The target is the bacterial small ribosomal subunit protein bS6: MTKRRKKLKNYEVLTVFKASLDADEIDKNLSKIEENVNKFEGKIVKVEKIGRKKLAYDIQKFSDGYFVNQIVALPAEKVKEFRRMLKLNDNILRIMLLDITEKAAV

The starting binder is a nanobody: QVQLVESGGGLVQAGGTLKLSCAASGSTVNFDEMAWYRQAPGKQRELVASIDPDGDKLYADSVKGRFTISKDNAENTLYLRMNSLKPEDTAVYYCKAIEENSPYNKSYWGQGTQVTVSS

The predicted pose of the binder on its target:
Amino acid sequence: MTKRRKKLKNYEVLTVFKASLDADEIDKNLSKIEENVNKFEGKIVKVEKIGRKKLAYDIQKFSDGYFVNQIVALPAEKVKEFRRMLKLNDNILRIMLLDITEKAAV
Amino acid sequence: QVQLVESGGGLVQAGGTLKLSCAASGSTVNFDEMAWYRQAPGKQRELVASIDPDGDKLYADSVKGRFTISKDNAENTLYLRMNSLKPEDTAVYYCKAIEENSPYNKSYWGQGTQVTVSS
């Protein structure tokens, strides 16, 4: 009873996709991420397609990546599984995930 | 800088066994997830197996029951034991390691080791 409701924390999630992906492939990857977030009883709060940017150094022979920033609300106990899903996606070259729930005083 | 070096690839007949190793150097960095991927000619790179710090393992359906991933934390080395090899397992096998406690979740790749399974 008392443990059924989960408190959501907000995370800033930056993903860098392979520049070889087209717009439809980017959207499919974002939809898959949203599906998993919903399965984790979270929600996508905001999505910002930043776009193609040059990388500071090449990753897997890519000099550019497609940057997407998201605000994701997740139960804290599901963040590990969410990170694992992202880390194992070969279309993603790099991720950043930060807990921003208590970051207001930055 | 972290470096990953794979070894143990080679030519083997169908039904045979190989054991791949991936030695990680740059010992001041702890790893979160470590994994094996493979890429066959003309195909996209695919996840083969992964292991997290708790020892939780994932396998691609195509290798379940034949491949075993393991990690030696004292030696900082990742292994993939491949049994009952098939020609379809022919690929370059890559080691991947993900940096622990990085806000940007930095990851590293090895150079790959060729596995060739002849009929």
């Amino acid at each position: 009873m008392t443990k059924r409701r989960k408190k959501l924390k907000n995370y800033e999630v930056l993903t860098v996709f392979k520049a070889s992906l087209d717009a439809d492939e980017i959207d499919k990857n974002l939809s898959k991420i949203e599906e998993n977030v919903n399965k984790f009883e979270g929600k996508i709060v905001k999505v910002e397609k930043i776009g193609r940017k040059k990388l500071a150094y090449d990753i897997q022979k890519f000099s550019d990546g497609y940057f997407v920033n998201q605000i994701v609300a997740l139960p804290a106990e599901k963040v590990k599984e969410f990170r694992r899903m992202l880390k194992l996606n070969d279309n993603i070259l790099r991720i950043m995930l930060l807990d921003i729930t208590e970051k207001a005083a930055v | 800088q972290v470096q990953l070096v794979e070894s143990g690839g080679g030519l083997v007949q169908a039904g045979g066994t190989l054991k791949l190793s991936c030695a990680a150097s740059g010992s001041t960095v702890n790893f979160d997830e470590m994994a094996w991927y493979r890429q066959a000619p003309g195909k996209q790179r695919e996840l083969v197996a992964s292991i997290d710090p708790d020892g939780d393992k994932l396998y691609a359906d195509s290798v379940k029951g034949r491949f075993t991933i393991s990690k030696d934390n004292a030696e900082n080395t990742l292994y993939l034991r491949m049994n009952s090899l098939k020609p379809e397992d022919t690929a370059v096998y890559y080691c991947k390691a993900i940096e622990e406690n990085s806000p940007y979740n930095k990851s590293y790749w090895g150079q790959g080791t060729q596995v060739t399974v002849s009929s």

The site comprises a target helix bearing the basic K80, R83, R84 and K87 and the hydrophobic L88, a strand from L93 to M96, and loop residues including Y57, I59, Q60, D90 and I92. The nanobody, numbered sequentially rather than by an antibody scheme, faces the helix with CDR1, CDR2 and part of its framework, while CDR3 reaches the strand.

All structures and binding effects here are computed, not measured, and may be mistaken. Each round starts from the running best, and its mutations are kept only if they improve on it.

## Round 1: S102F

Binder S102, in CDR3, only grazes target R83. There is reason to expect that S102F strengthens binding, and it is carried forward. The phenyl ring rests against target L98, and binder E100 gains a salt bridge to target R83, although binder D32 loses its bridge to target K87. Added hydrophobic contact is a plausible cause.

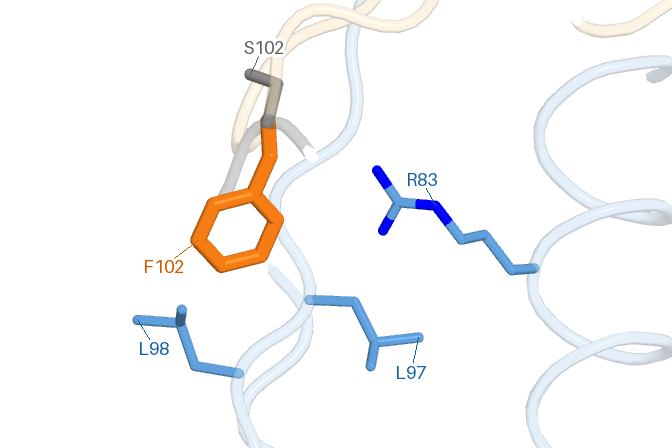
S102F near target R83, L97 and L98, with the old side chain gray, the new one orange and target residues blue, as in all close-ups. Each close-up shows one of several predicted models, with close polar atoms joined by dashes; the text counts only contacts that most of the models share.

## Round 2: K57P+P103G+Y104A+N105L

In CDR2, K57 brushes target R84. In CDR3, P103, Y104 and N105 lie against target M96, R94 and K87, respectively. The variant is predicted to be a much stronger hit and becomes the running best.

Binder G103 and L105 form backbone-to-backbone hydrogen bonds with target I95 and L93. The leucine also bonds through its backbone to target Q60 and nestles among K87, I92, L93 and I95. Binder A104 touches target I59, while P57 stays peripheral. Glycine supplies an amide hydrogen that proline lacks, and leucine suits nonpolar surroundings, so CDR3 probably fits the strand better, though no mutation can be credited alone.

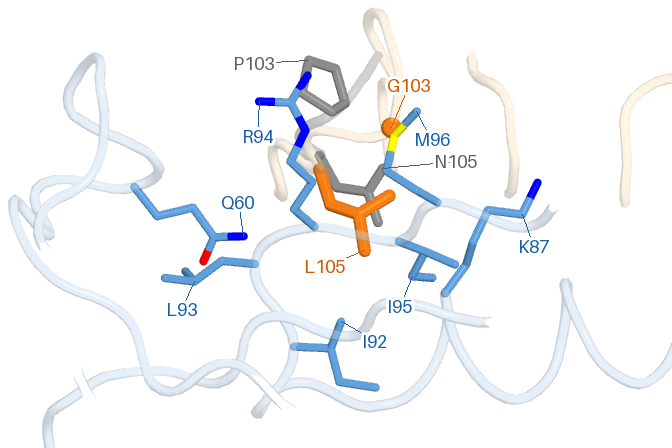
N105L and P103G by target K87 and I92 to M96, with the old binder laid onto the new pose.

## Round 3: D32Q+S50Q

D32, in CDR1, skims target K87, and S50, in CDR2, touches target L88. Against the running best, this variant is predicted to bind more weakly. The glutamines keep similar contacts, but target L88 loses its contact with binder E33, and its backbone hydrogen-bonds to binder K96 in place of Y37. This rearrangement or the lost negative charge may be responsible.

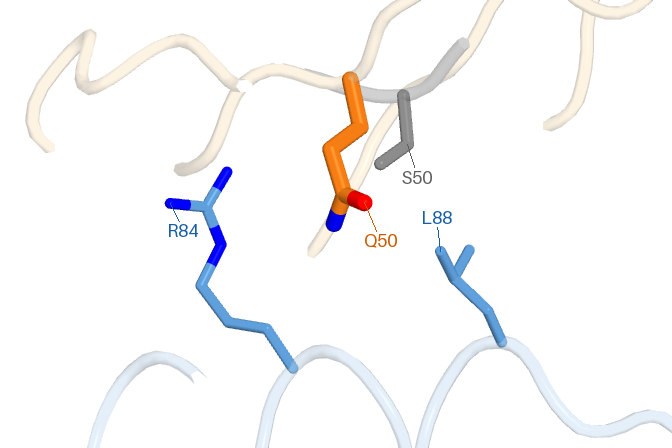
S50Q beside target R84 and L88.

## Round 4: A35L+S50T+I51V+D52K

Binder D52 forms salt bridges with target K80 and R84. Binder S50 touches target L88, while A35 and I51 lie just within reach of L88 and R84, respectively. The computed outcome is a large loss. Binder L35 and T50 contact target L88, but K52 puts a positive charge beside target R84, and binder D54 and D56 lose their bridges to target K80. Disrupted charge pairing is the likeliest explanation.

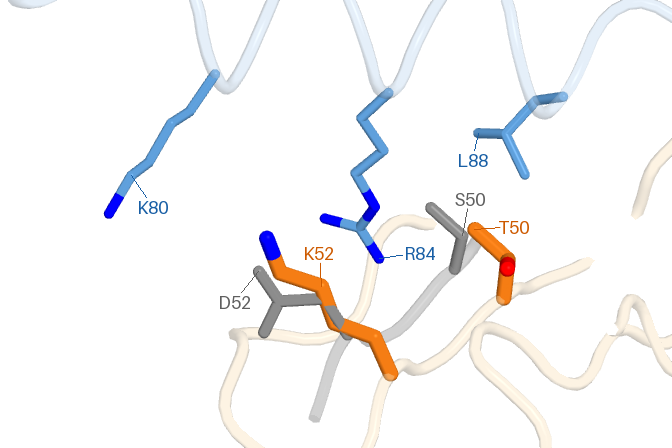
D52K and S50T with target K80, R84 and L88.

## Round 5: D54Y+P57Q+I98Y+L105M

Binder D54 pairs with target K80, P57 grazes target R84, I98 meets target L88, and L105 occupies its niche by the strand. Binding is expected to be far weaker. The variant cannot be placed reliably on the target, so its contacts are unknown. Losing an acid while reshaping hydrophobic contacts may be too disruptive.

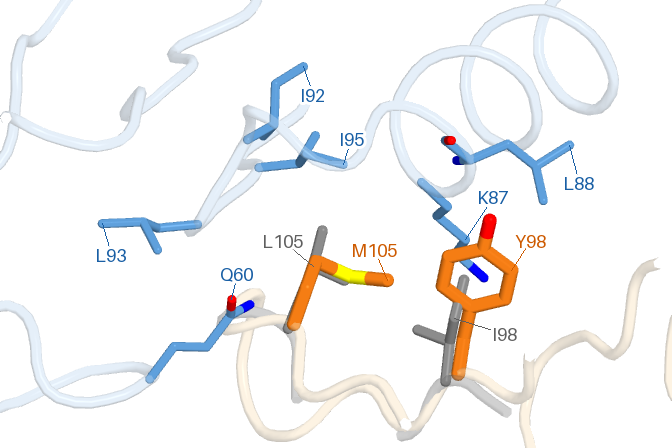
L105M and I98Y with target K87, L88, I92, L93 and I95.

## Round 6: S50G+I51L+G103Y+S107R

Binder S50 touches target L88, and G103 bonds to the backbone of target I95. Binder I51 lies marginally against target R84, as does S107 against Q60 and D90. The prediction is a much weaker hit than the running best.

Binder R107 gains a salt bridge to target D90 and hydrogen bonds to nearby backbone. However, G50 gives up target L88 for a backbone bond to R84, and Y103 abandons target I95 for Y57 and R94. The new bonds may not repay the lost packing and strand pairing.

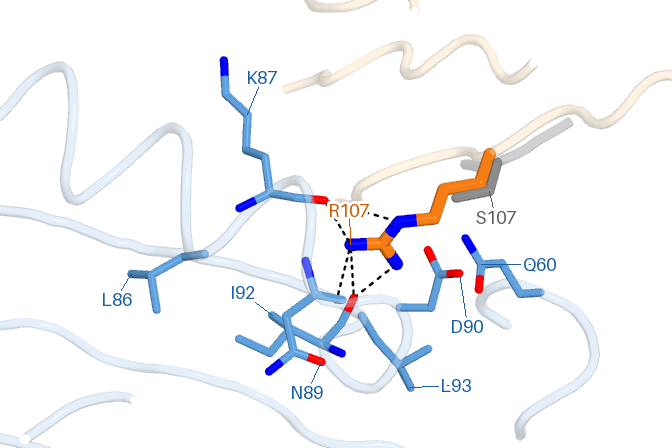
S107R among target K87, N89, D90 and I92.

## Round 7: D54E

D54, in CDR2, forms a salt bridge with target K80. The variant and the running best are predicted to bind about equally, so the mutation is not kept. Glutamate makes the same bridge, and the flexible lysine presumably accommodates the longer acid.

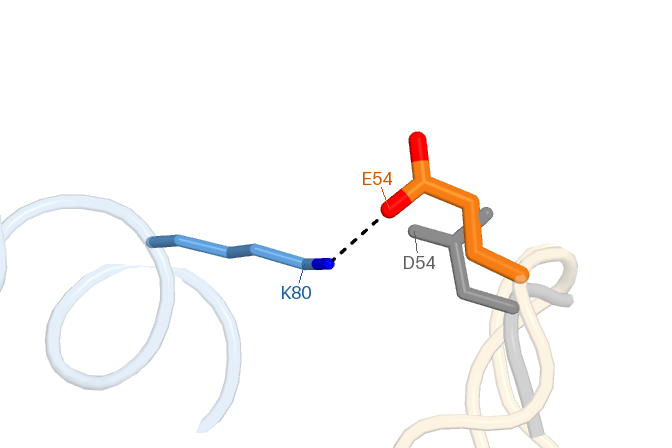
D54E opposite target K80.

## Round 8: D52L+D56G

Binder D52 bridges target K80 and R84, while D56 pairs with K80 and bonds through its backbone to R84. The modelled result is a heavy loss. Binder L52 still leans on target R84, and G56 keeps the backbone bond, but their salt bridges vanish, as does that of binder D54. Shape contact apparently cannot replace negative charge here.

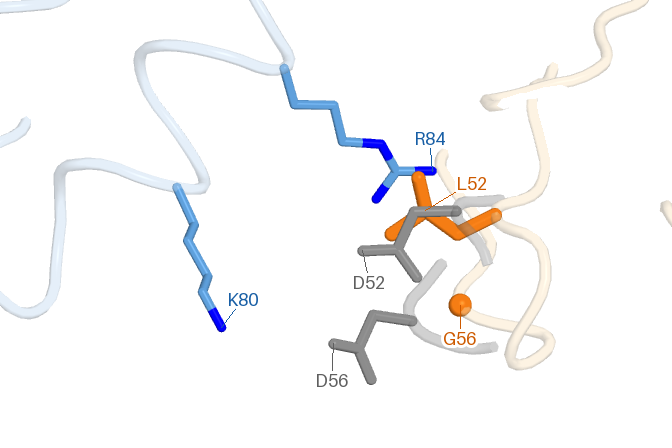
D52L and D56G facing target K80 and R84.

## Round 9: S50R+K96I+F102L+L105R

Binder S50 touches target L88, K96 pairs with target D90, F102 now makes a backbone hydrogen bond to target R94, and L105 sits among target I92, L93 and I95. There is reason to expect far weaker binding. No dependable model of the complex emerges. Arginines are probably ill suited to nonpolar spots on a basic surface, and isoleucine cannot form a salt bridge.

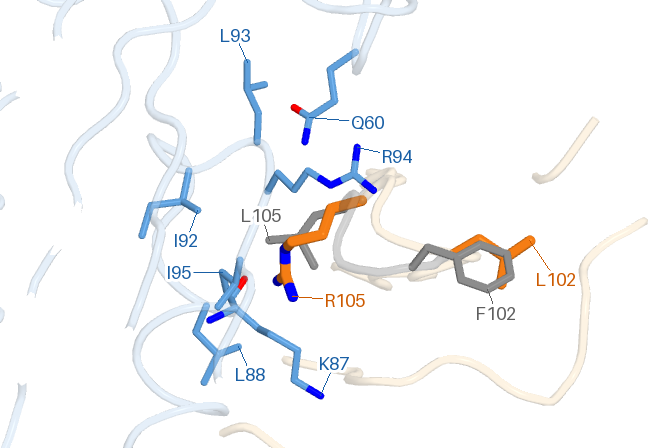
L105R and F102L near target K87 and I92 to I95, with the variant laid onto the earlier design's pose.

## Round 10: L58P+L105F

L58, in CDR2, lies across target E81 and R84, and binder L105 adjoins the strand. This binder is predicted to be a far weaker hit. F105 preserves the leucine's contacts and adds target R94, but P58 loses target E81. Binder D56 and E100 lose bridges to target K80 and K87, though binder E33 picks up K87. Proline may distort CDR2, or the ring may crowd its niche.

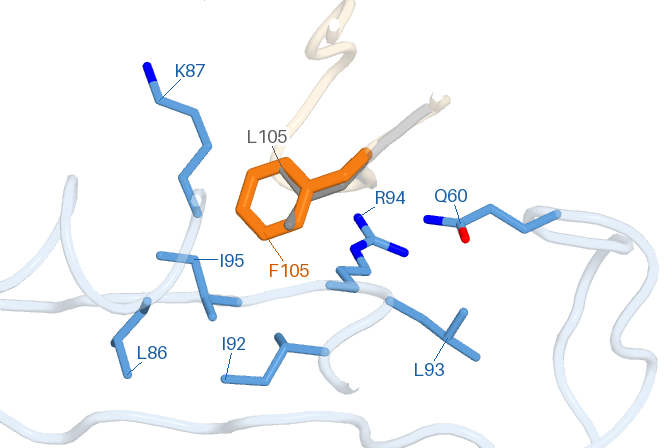
L105F among target Q60, K87 and I92 to I95.

## Round 11: D52M+L105V

Binder D52 pairs with target K80 and R84, while L105 contacts target K87, I92, L93 and I95. Compared with the running best, the variant is expected to bind much more weakly. M52 touches the same target residues without salt bridges, and the shorter V105 keeps its backbone bonds but no longer reaches target K87 or I92. Lost charge and incomplete filling could both contribute.

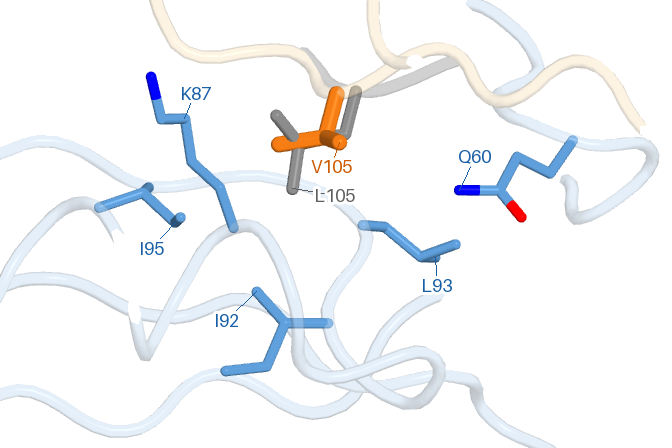
L105V with target Q60, K87, I92, L93 and I95.

## Round 12: L58E+I98A+E100Q+L105W

Binder L58 covers target E81 and R84, I98 meets target L88, E100 bridges target R83 and K87, and L105 lies along the strand. The predicted outcome is a large loss. The binding position becomes uncertain, so any cause is conjecture: an acid near target E81, reduced packing, a neutralized charge or an oversized tryptophan.

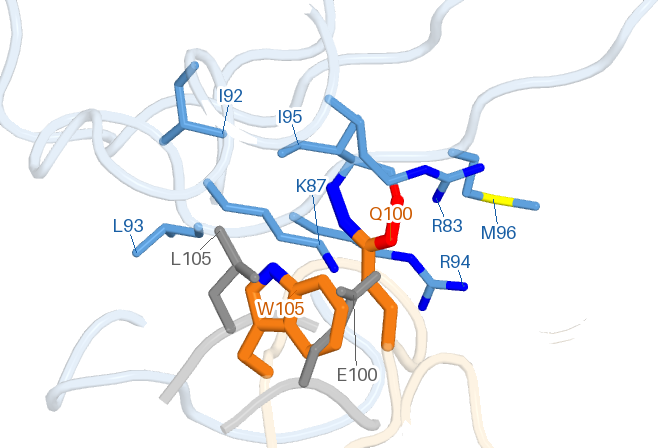
L105W and E100Q near target R83, K87 and I92 to M96.

## Round 13: D54E+S107N

Binder D54 pairs with target K80, while S107, in CDR3, scarcely reaches target Q60 and D90. These mutations are expected to strengthen binding, and both enter the running best. E54 retains the salt bridge, N107 hydrogen-bonds to target D90, and binder I98 gains contact with target K87. Since D54E alone made little difference, the asparagine probably supplies the gain, its amide reaching an acid that serine could not engage.

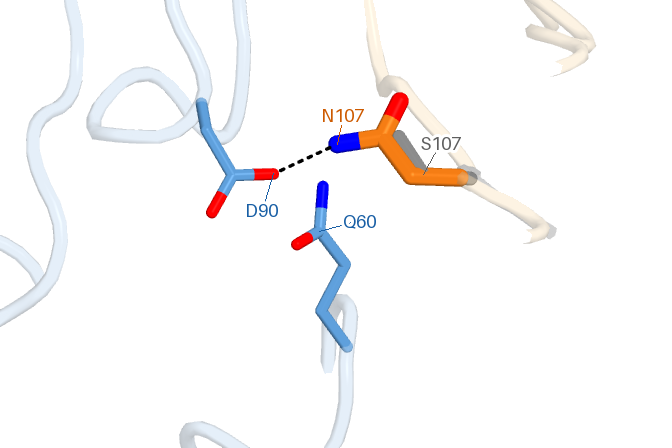
S107N beside target Q60 and D90.

## Round 14: L58N+G103A

Binder L58 rests on target E81 and R84, and G103 pairs with the backbone of target I95. The variant is modelled as a much weaker hit than the running best. A103 keeps the backbone bond and touches target R94, whereas N58 loses target E81 and only skims R84. Lost packing is the visible cost, although alanine might also strain the loop.

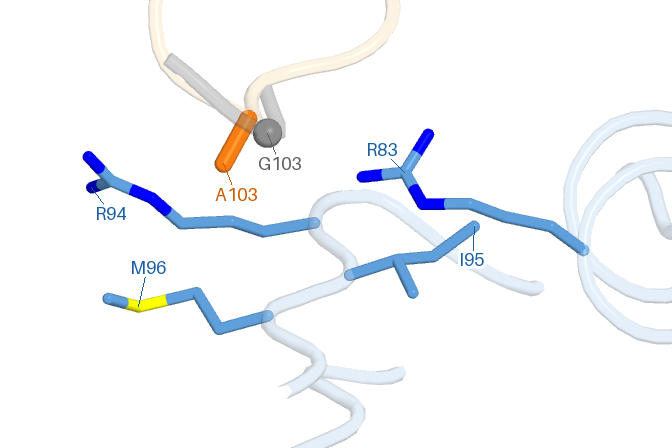
G103A near target R83, R94, I95 and M96.

## Round 15: D32G+I51V

Binder D32 and I51 make only glancing contact with target K87 and R84, respectively. Against the running best, weaker binding is predicted. G32 has no lasting contact, and V51 remains marginal. These small differences do not explain the result.

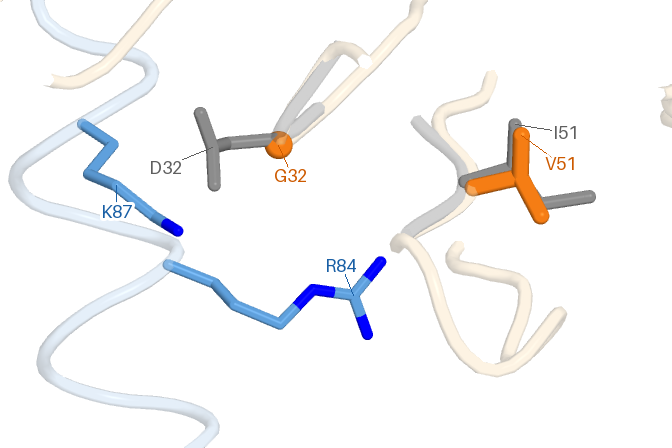
I51V and D32G near target R84 and K87.

## Round 16: D52N+E99P

Binder D52 bridges target K80 and R84, while E99, in CDR3, has no consistent partner. The computed outcome is a steep loss. N52 still touches target R84 but forms no salt bridges, and P99 makes no stable contact. The binder shifts, separating its L58 from target E81 and its E100 from target R83 and K87. Asparagine is close to aspartate in shape, which points to charge, though proline may also bend CDR3.

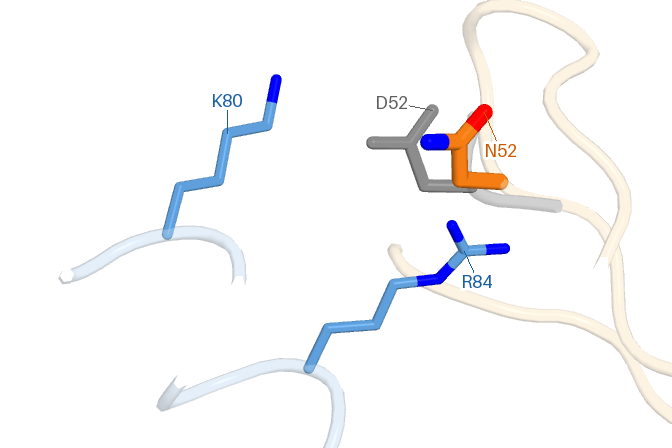
D52N facing target K80 and R84.

## Round 17: I98E+E100Q

Binder I98 lies against target K87 and L88, and E100 pairs with target R83 and K87. There is reason to expect much weaker binding. The model settles on no trustworthy arrangement. Net charge is unchanged, suggesting that placement matters: an acid leaves its basic partners, and another appears beside a leucine.

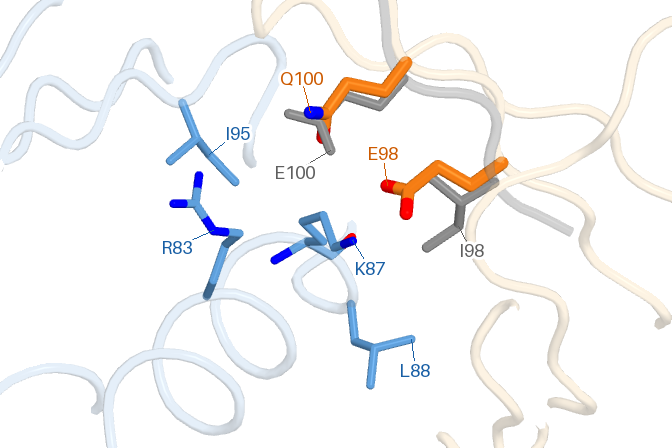
E100Q and I98E with target R83, K87, L88 and I95.

## Round 18: E33I+D56S+F102Y+A104P

E33, in CDR1, bridges target R84 and touches L88, and binder D56 pairs with target K80. Binder F102 bonds through its backbone to target R94, and A104 touches target I59. The variant is predicted to be a far weaker hit.

Binder P104 extends its contacts to target Y57 and R94, and binder D32 gains a bridge to target K87. Yet I33 and S56 forfeit their salt bridges, and Y102 loses the backbone bond. These polar losses probably outweigh the gains.

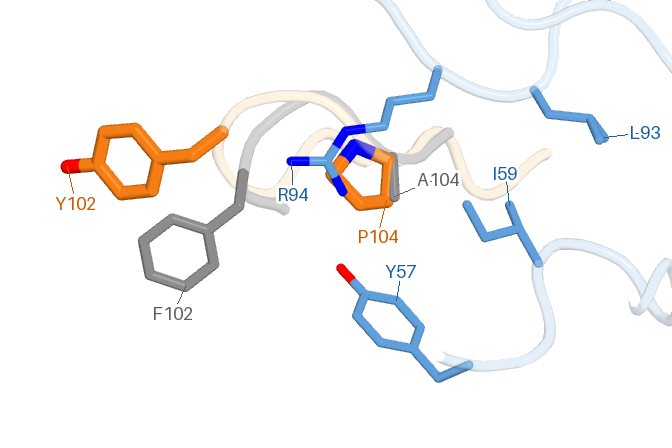
A104P and F102Y with target Y57, I59, L93 and R94.

## Round 19: A35P+S50D+E54D+G103N

Binder A35 grazes target L88 and S50 lies against it, while E54 pairs with target K80 and G103 with the backbone of target I95. The variant is expected to bind far more weakly than the running best.

Binder P35 contacts target L88, D50 bridges target R84, D54 keeps its bridge, and N103 adds a hydrogen bond to target R83. Meanwhile, binder L58 loses target E81, and target K87 exchanges binder I98 and E100 for E33. The contacts give no clear explanation, though proline may strain the fold or an acid may sit poorly beside the leucine.

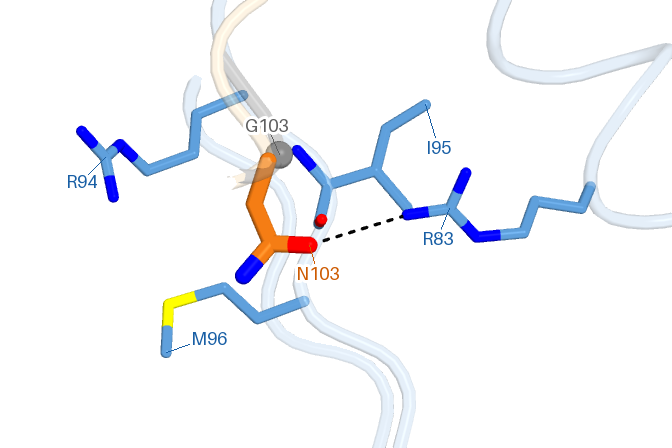
G103N among target R83, R94, I95 and M96.

## What the target wants

The best design comes from round 13 and carries D54E+K57P+S102F+P103G+Y104A+N105L+S107N. Its interface is modelled with confidence, and it is predicted to bind far better than the starting nanobody.

Its sequence is: QVQLVESGGGLVQAGGTLKLSCAASGSTVNFDEMAWYRQAPGKQRELVASIDPEGDPLYADSVKGRFTISKDNAENTLYLRMNSLKPEDTAVYYCKAIEENFGALKNYWGQGTQVTVSS

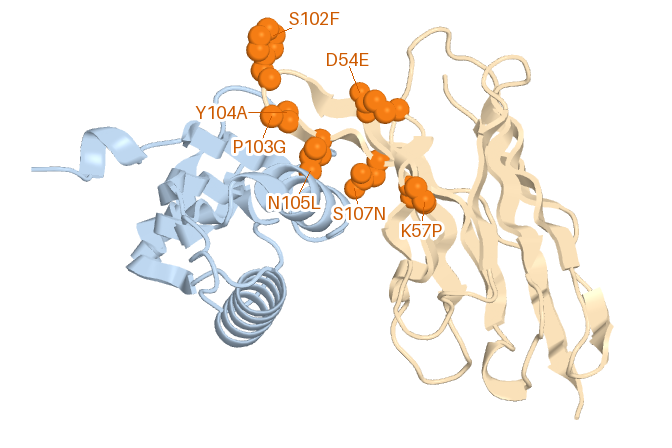
The final complex, with the target pale blue, the binder pale orange and side chains that differ from the start as orange spheres.

The predictions favor acids facing the basic helix: binder E33, D52, D56 and either acid at 54 for target K80 and R84, and binder E100 for target R83 and K87. Target L88 is best met by binder L47 and I98, with a small serine at 50 and a hydrogen bond from Y37. Binder L58 covers target E81 and R84, while binder K96 and N107 offer a positive charge and a hydrogen-bond donor to target D90.

Along the strand, the predictions favor a CDR3 that pairs backbone to backbone, with phenylalanine at 102, glycine at 103, alanine at 104 and leucine at 105.

They disfavor removing or reversing the charge at binder position 52, making 58 or 98 polar, enlarging 103, and replacing L105. These warnings rest on combined mutations, so each position's share is uncertain. Extra contacts are no guarantee of improvement, especially when they come at the cost of established salt bridges or strand pairing.